Changing a minibinder against an MpsC domain protein

The target was the Na+-translocating membrane potential-generating system MpsC domain-containing protein from a Bacillota bacterium.

Target sequence: MKFGVMEGRSMYQREIGHIIVQILKSATGKGPSFVRVSLSENILIVDIKGALTAMERTLLKDSIGNLGLIRIIRKKIMESAMNEFVNQLQEVTHIADLNVNRCNIEIDYENDRLIMIFICNQFLPE

Starting binder sequence: MTVEEEVEELIKEVVKALYKVGEEEEGQKELKRIFGFLDPEVFEELVKELYEEALKRVKELEKQ

The predicted pose of the binder on its target:
Amino acid sequence: MKFGVMEGRSMYQREIGHIIVQILKSATGKGPSFVRVSLSENILIVDIKGALTAMERTLLKDSIGNLGLIRIIRKKIMESAMNEFVNQLQEVTHIADLNVNRCNIEIDYENDRLIMIFICNQFLPE
Amino acid sequence: MTVEEEVEELIKEVVKALYKVGEEEEGQKELKRIFGFLDPEVFEELVKELYEEALKRVKELEKQ
């Protein structure tokens, strides 16, 4: 067994990405093709490609007006997962009172992109 | 047709779109997984938000 060395924000970013992949796989059954995590001050941005499911693509093919429906569903997935996500964030960062104040989800259907934006209650240190 | 009847028709259309996906085995698995993932309270909130989305679509039809 090898011990990983935490190398500042890049170590947090990889672990956060894995947490999001696990949540999406649990909820939808589909793992994304790419996940990129960006962290700046109290803002966490998760840029996700290949996460749209066959159901979501079918709904958007029927009507682009269904984008609102898909956004609602994706937000409810994260609301159900939020306590576990926050708990894992606290474990990764070692900040016991870290919390997420806001989660916004944007969908770029044409590029098969899902962007999650988390506003935390405090700055995330290295 | 009343506003309430128009809302009911829009809800039926949203449900129809979901059932269209649900007619296929892969779609059924996705729906079951997502709905099973949601906490019961979050699922109730989802239903309320779908109703609000249906109302928004009715309001847009009235502007035409």
């Amino acid at each position: 067994m090898k011990f990983g060395v935490m190398e500042g924000r890049s170590m947090y970013q990889r672990e956060i990405g894995h947490i999001i992949v696990q949540i999406l796989k649990s909820a939808t059954g589909k793992g994304p093709s790419f996940v990129r995590v960006s962290l700046s001050e109290n803002i966490l941005i998760v840029d996700i490609k290949g996460a749209l499911t066959a159901m979501e693509r079918t709904l958007l093919k029927d009507s682009i007006g269904n984008l609102g429906l898909i956004r609602i569903i994706r937000k409810k997935i994260m609301e159900s997962a939020m306590n576990e996500f926050v708990n894992q964030l606290q474990e990764v960062t070692h900040i016991a009172d870290l919390n997420v104040n806001r989660c916004n989800i944007e969908i770029d259907y044409e590029n098969d992109r899902l962007i999650m934006i988390f506003i935390c209650n405090q700055f995330l240190p290295e | 047709m009343t506003v309430e009847e128009e809302v009911e028709e829009l809800i039926k259309e949203v449900v129809k779109a979901l059932y269209k996906v649900g007619e296929e085995e892969e779609g059924q698995k996705e729906l079951k997984r997502i709905f099973g993932f949601l906490d019961p309270e979050v699922f109730e909130e989802l239903v309320k938000e779908l109703y609000e989305e249906a109302l928004k679509r009715v309001k847009e039809l009235e502007k035409q």

Every structure described here, and every gain, loss or tie, was computed rather than measured.

The first variant changed the binder by R33->K and F37->M in helix 2 and L50->K in helix 3, and its predicted interface was worse than that of the starting design, which remained the incumbent. R33 had hydrogen-bonded to the backbone of target S26, F37 had covered target S26, A27, I77, S80 and A81, and L50 had touched target L69. No reliable pose emerged, perhaps because a broad ring was lost and a charge introduced at a nonpolar contact.

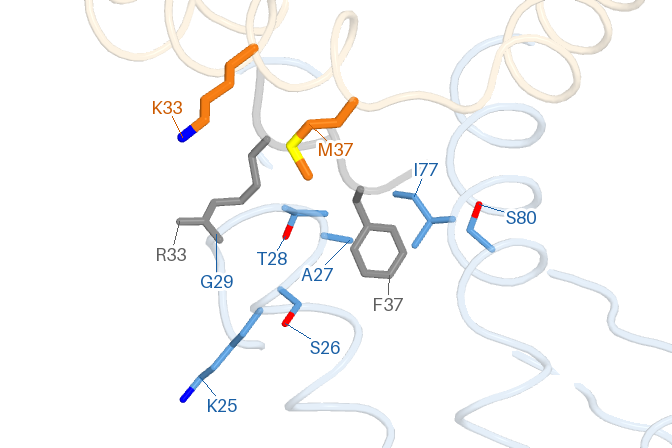
F37->M and R33->K laid onto the earlier pose near target S26, A27 and I77, with old side chains gray, new ones orange and target residues blue. In every panel, a dashed line is a polar contact in that particular model; some don't hold up in repeat predictions, and the text doesn't count them.

The variant with I34->T and L38->K was predicted to leave the binder less able to bind. I34 in helix 2 had rested against target T28 and I77, and L38 in the following loop against target K76 and I77. The variant could not be placed with confidence, but polar replacements plausibly suited the greasy surface of target I77 poorly.

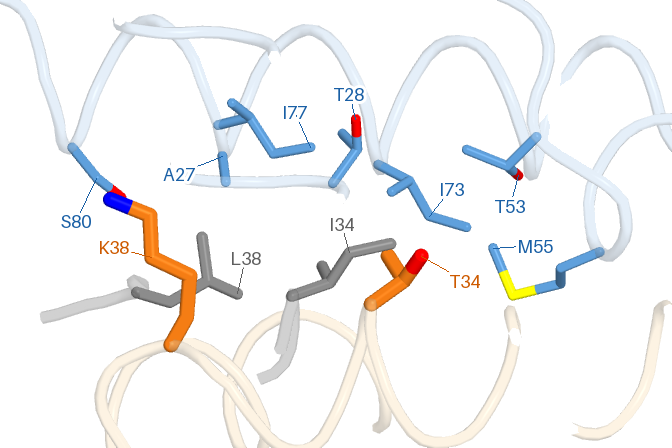
I34->T and L38->K near target T28, I77 and S80.

There was reason to expect that V14->F and E30->D made binding much stronger. In helix 1, F14 kept valine's contact with target L69. In helix 2, D30 hydrogen-bonded to the backbone of both target A54 and M55, where glutamate had bonded only to M55. A short carboxylate suits the exposed amides at the start of a helix, although either change could have driven the gain. This variant became the incumbent.

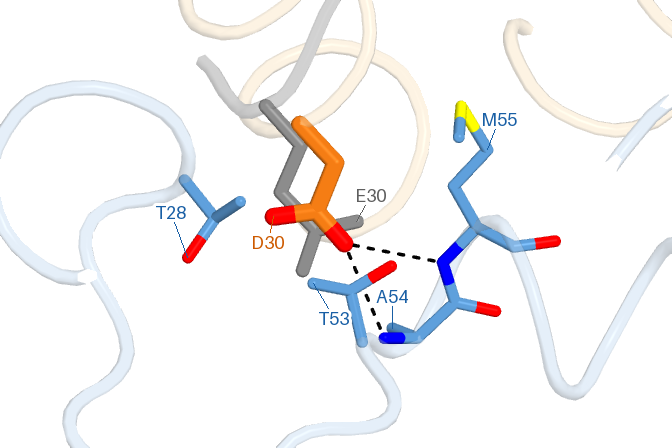
E30->D beside target T53, A54 and M55.

With L46->I and L50->F in helix 3, predicted binding went down sharply. Both positions kept their target partners and added target I72. However, binder L18 lost target L59 and L69, and binder F35 lost target I73, suggesting that the new shapes disturbed the neighboring helices' fit.

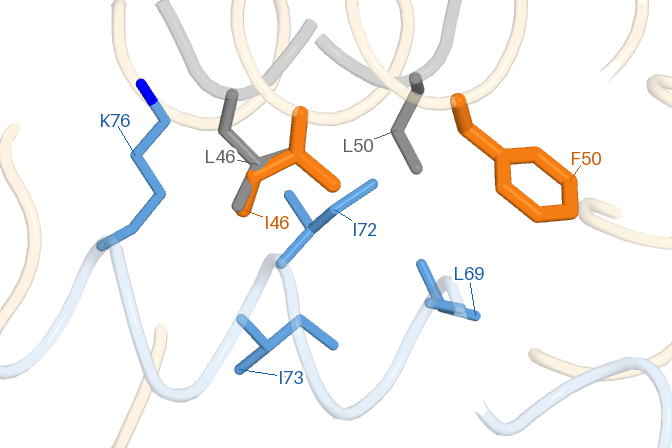
L46->I and L50->F with target L69, I72, I73 and K76.

In the model, A17->L with I34->V seemed to hurt binding badly. A17 in helix 1 had only grazed target L59, D62 and N66, while I34 had fitted against target T28, M55 and I77. Crowding at one site or a gap at the other was possible, but there was no dependable pose to check.

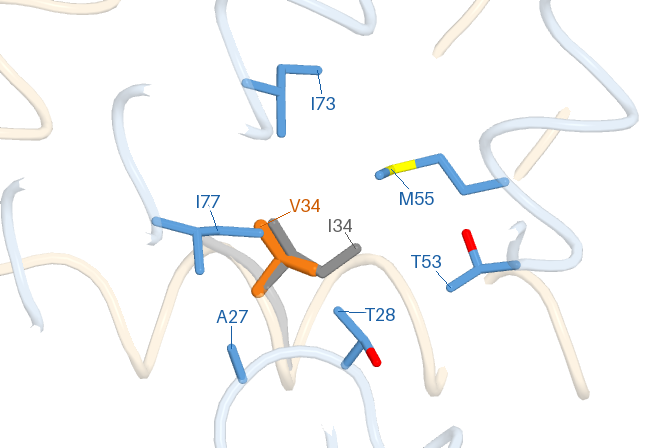
I34->V among target T28, M55 and I77.

With L10->I and E49->D, computed binding came out stronger than for the incumbent, and both changes were kept. Position 10 in helix 1 had no consistent target contact either way. D49 in helix 3 preserved the salt bridge to target K76 and no longer lay close to target E79, possibly easing repulsion. Binder L50 also gained target I72, while binder L46 lost target I73.

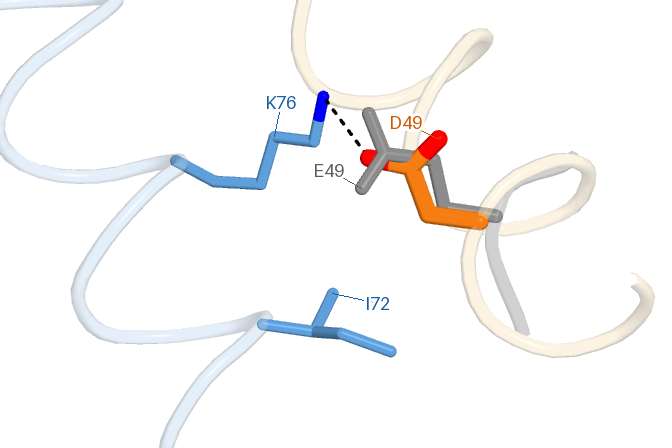
E49->D beside target I72 and K76.

For L31->V, V42->A and R57->Q, the predicted interface was better than the incumbent's, and all three were carried forward. V31 in helix 2 still touched target M55. In helix 3, A42 largely withdrew from target K76, E79 and S80, and Q57 kept the hydrogen bond to the backbone of target G65. Binder F14 now also reached target L59, N66 and I73. The smaller side chains may have let the binder settle differently, outweighing losses such as the salt bridge from binder K20 to target D62.

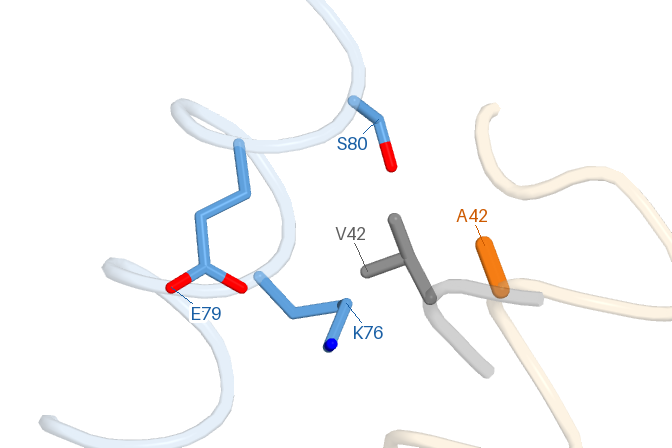
V42->A near target K76, E79 and S80.

The variant with Q28->G and K59->E was expected to leave the binder about as able to bind, so the incumbent stayed. Neither binder position, in helices 2 and 3 respectively, engaged the target consistently before or after, which probably explained the tie.

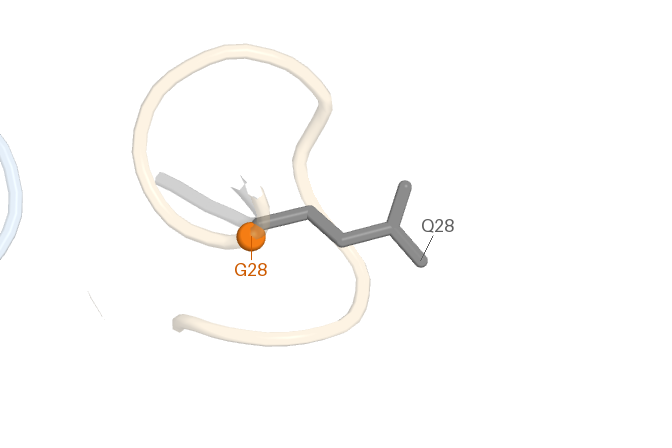
Q28->G, with no target residue near enough to draw.

There was reason to expect that the binder changes E26->Y and A54->M made binding much weaker. E26 in helix 2 had leaned on target A54, while the binder's own A54, in helix 3, had just brushed target L69. The larger replacements may have lacked room, though the pose was too uncertain to tell.

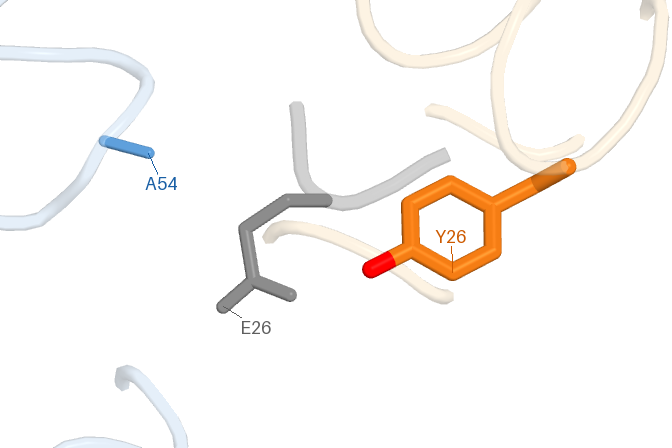
E26->Y laid onto the earlier pose beside target A54.

After D30->N and E53->D, predicted binding fell steeply, and no trustworthy pose remained. Asparagine removed the charge facing the backbone of target A54 and M55. Shortening E53 in helix 3 may also have cost its reach across target G68, L69 and I72.

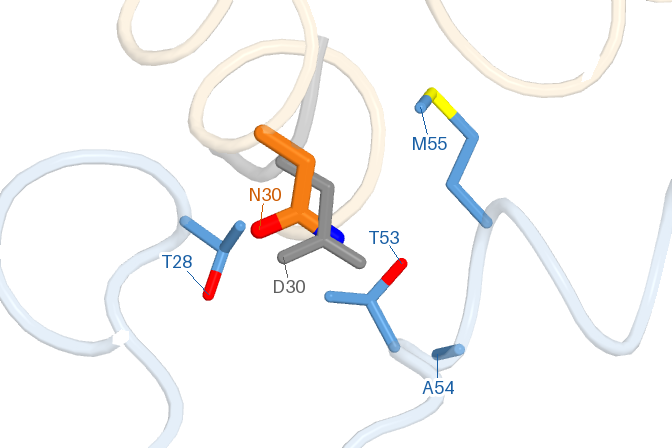
D30->N beside target T53, A54 and M55.

Modelled together, A17->P, E26->L and A42->K seemed to hurt binding severely. Both alanines had sat at the margin of contact, and E26 had touched target A54. The variant's placement was unresolved, but proline could have distorted helix 1, and lysine could have been repelled by target K76.

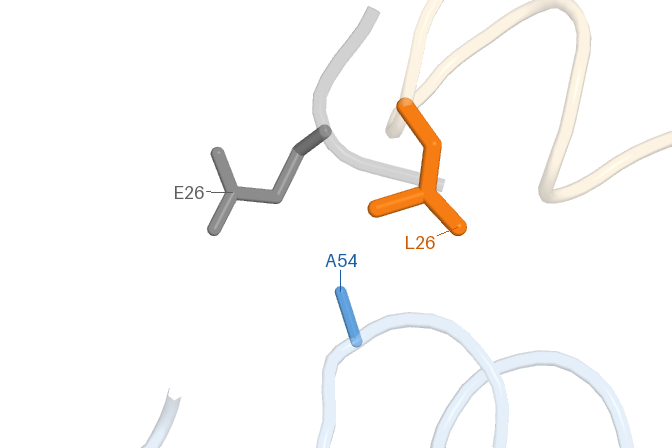
E26->L laid onto the earlier pose next to target A54.

With F14->L, V21->I and D30->Y, predicted binding came out far weaker than for the incumbent. F14 had spanned target L59, N66, L69 and I73, and V21, also in helix 1, had met target M55, T58 and L59. Altering both while removing the D30 carboxylate left no convincing pose and no way to apportion the loss.

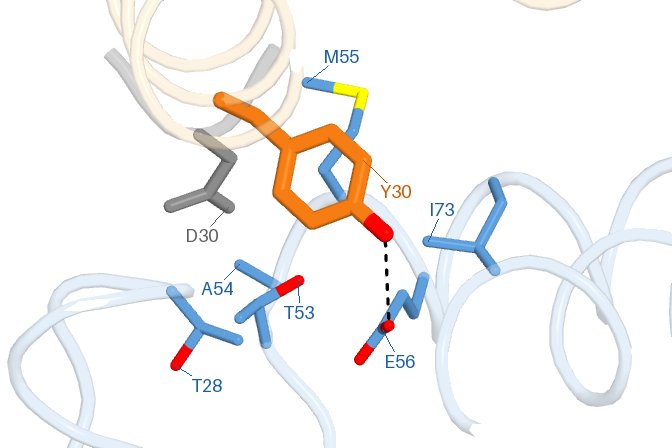
D30->Y near target T53, A54, M55 and E56.

For L18->N and L50->I, the computed interface was far worse than the incumbent's. L18 in helix 1 had lain against target M55 and L59, and L50 against target L69 and I72. The new contacts were uncertain, but a polar amide and a differently branched side chain could each have spoiled hydrophobic packing.

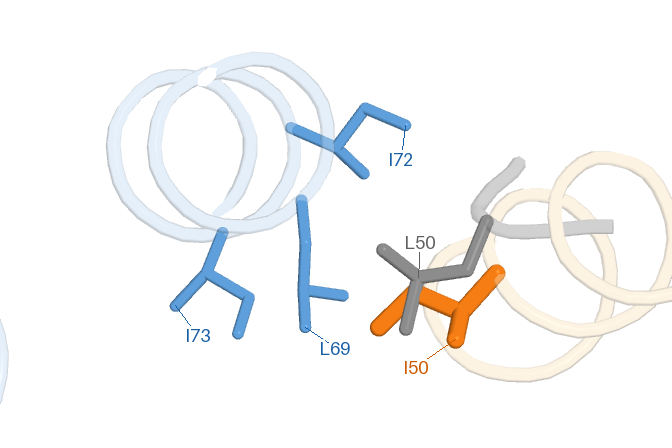
L50->I with target L69, I72 and I73.

The variant with F14->K and L18->Y was predicted to leave the binder much less able to bind. Both original residues had shared the nonpolar patch around target L59. A charge and a bulky phenol probably suited that patch poorly, although no reliable structure showed how.

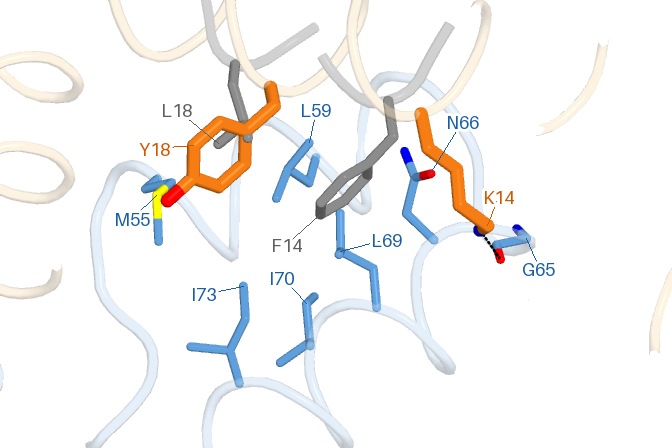
F14->K and L18->Y among target M55, L59, L69 and I73.

There was reason to expect that D30->Y and D49->E made binding much weaker. Y30 touched target M55 and hydrogen-bonded to target E56, but the backbone hydrogen bonds disappeared, and binder V31 and I34 lost target M55. Either acid at position 49 now paired with target K76 and lay near target E79, so tyrosine seemed the likelier cause.

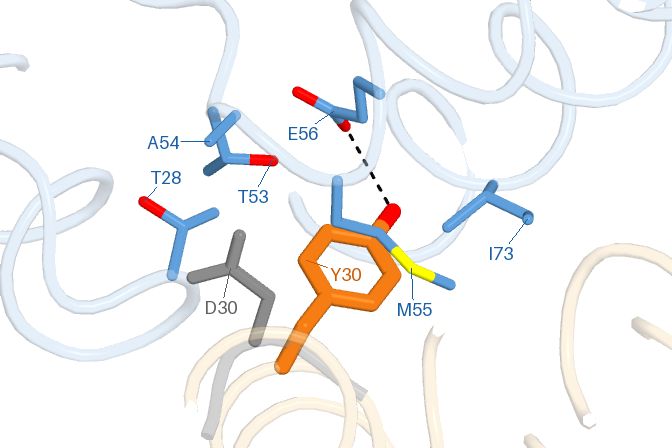
D30->Y with target A54, M55 and E56.

With I34->V, E53->Q and Q57->R, modelled binding dropped a long way. V34 kept target M55 but lost target T28, and binder E26 lost target A54. Q53 and R57 retained their predecessors' contacts. These modest differences did not fully explain so large a decline.

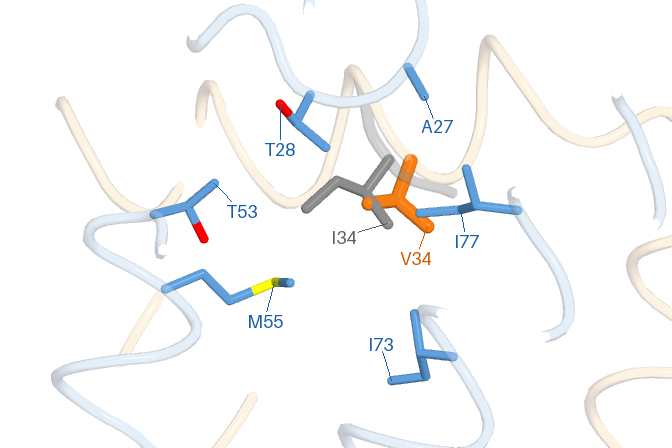
I34->V near target T28 and M55.

In the prediction, F37->H with L38->F seemed roughly neutral for binding, and the incumbent was retained. H37 kept only target A27 from phenylalanine's broad footprint, while F38 touched target I77 as well as K76. The new ring in the loop may have compensated.

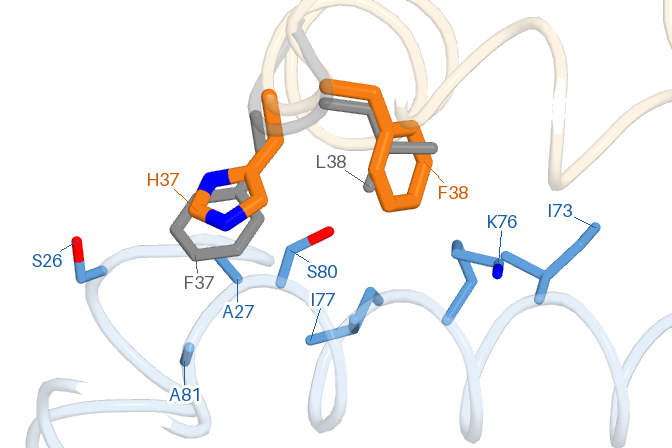
F37->H and L38->F with target A27, K76, I77 and S80.

With L18->F and F37->V, computed binding came out far weaker than for the incumbent. Phenylalanine may have crowded target M55 and L59, and valine was probably too small to bridge target A27 and I77. Without a credible pose, both explanations remained tentative.

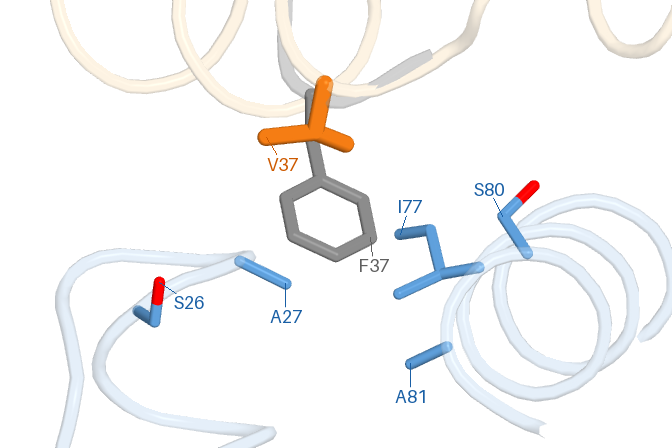
F37->V near target S26, A27, I77, S80 and A81.

The best design overall carried L10->I, V14->F, E30->D, L31->V, V42->A, E49->D and R57->Q, and was predicted to bind far better than the start.

Final binder sequence: MTVEEEVEEIIKEFVKALYKVGEEEEGQKDVKRIFGFLDPEAFEELVKDLYEEALKQVKELEKQ

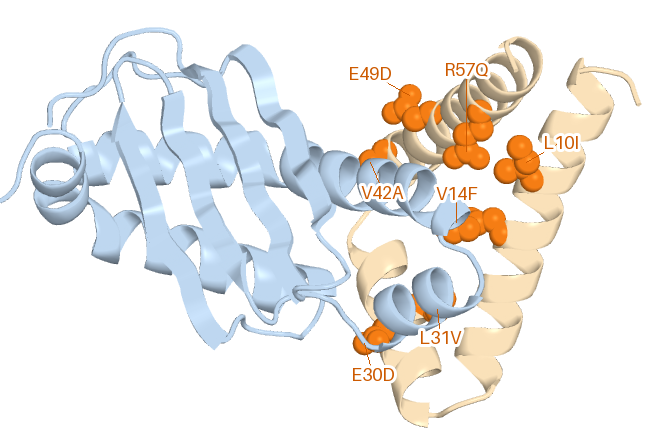
The final complex, with the target pale blue, the binder pale orange and side chains that differ from the start as orange spheres.

The predictions favored a closely fitted hydrophobic face. Binder F14, L18 and V21 covered the target patch formed by M55, L59 and L69. Binder V31 and I34 met target M55, and binder F35, L46 and L50 lined target L69, I72 and I73. Binder F37 spread from target S26 to A81, and its replacement was tolerated only as histidine accompanied by F38.

Around that face, the predictions favored a short acid at binder position 30 for the backbone of target A54 and M55, and acids at 45 and 49 for target K76. Binder E53 lay across target G68, L69 and I72, and binder Q57 offered a hydrogen bond to the backbone of target G65.

They disfavored variants with charged or polar residues at binder positions 14, 18, 34, 38 or 50, rings at 18, a smaller residue at 34, or replacements for A17, E26, D30 or L50. Because changes always came in groups, these warnings applied to combinations more firmly than to any single residue.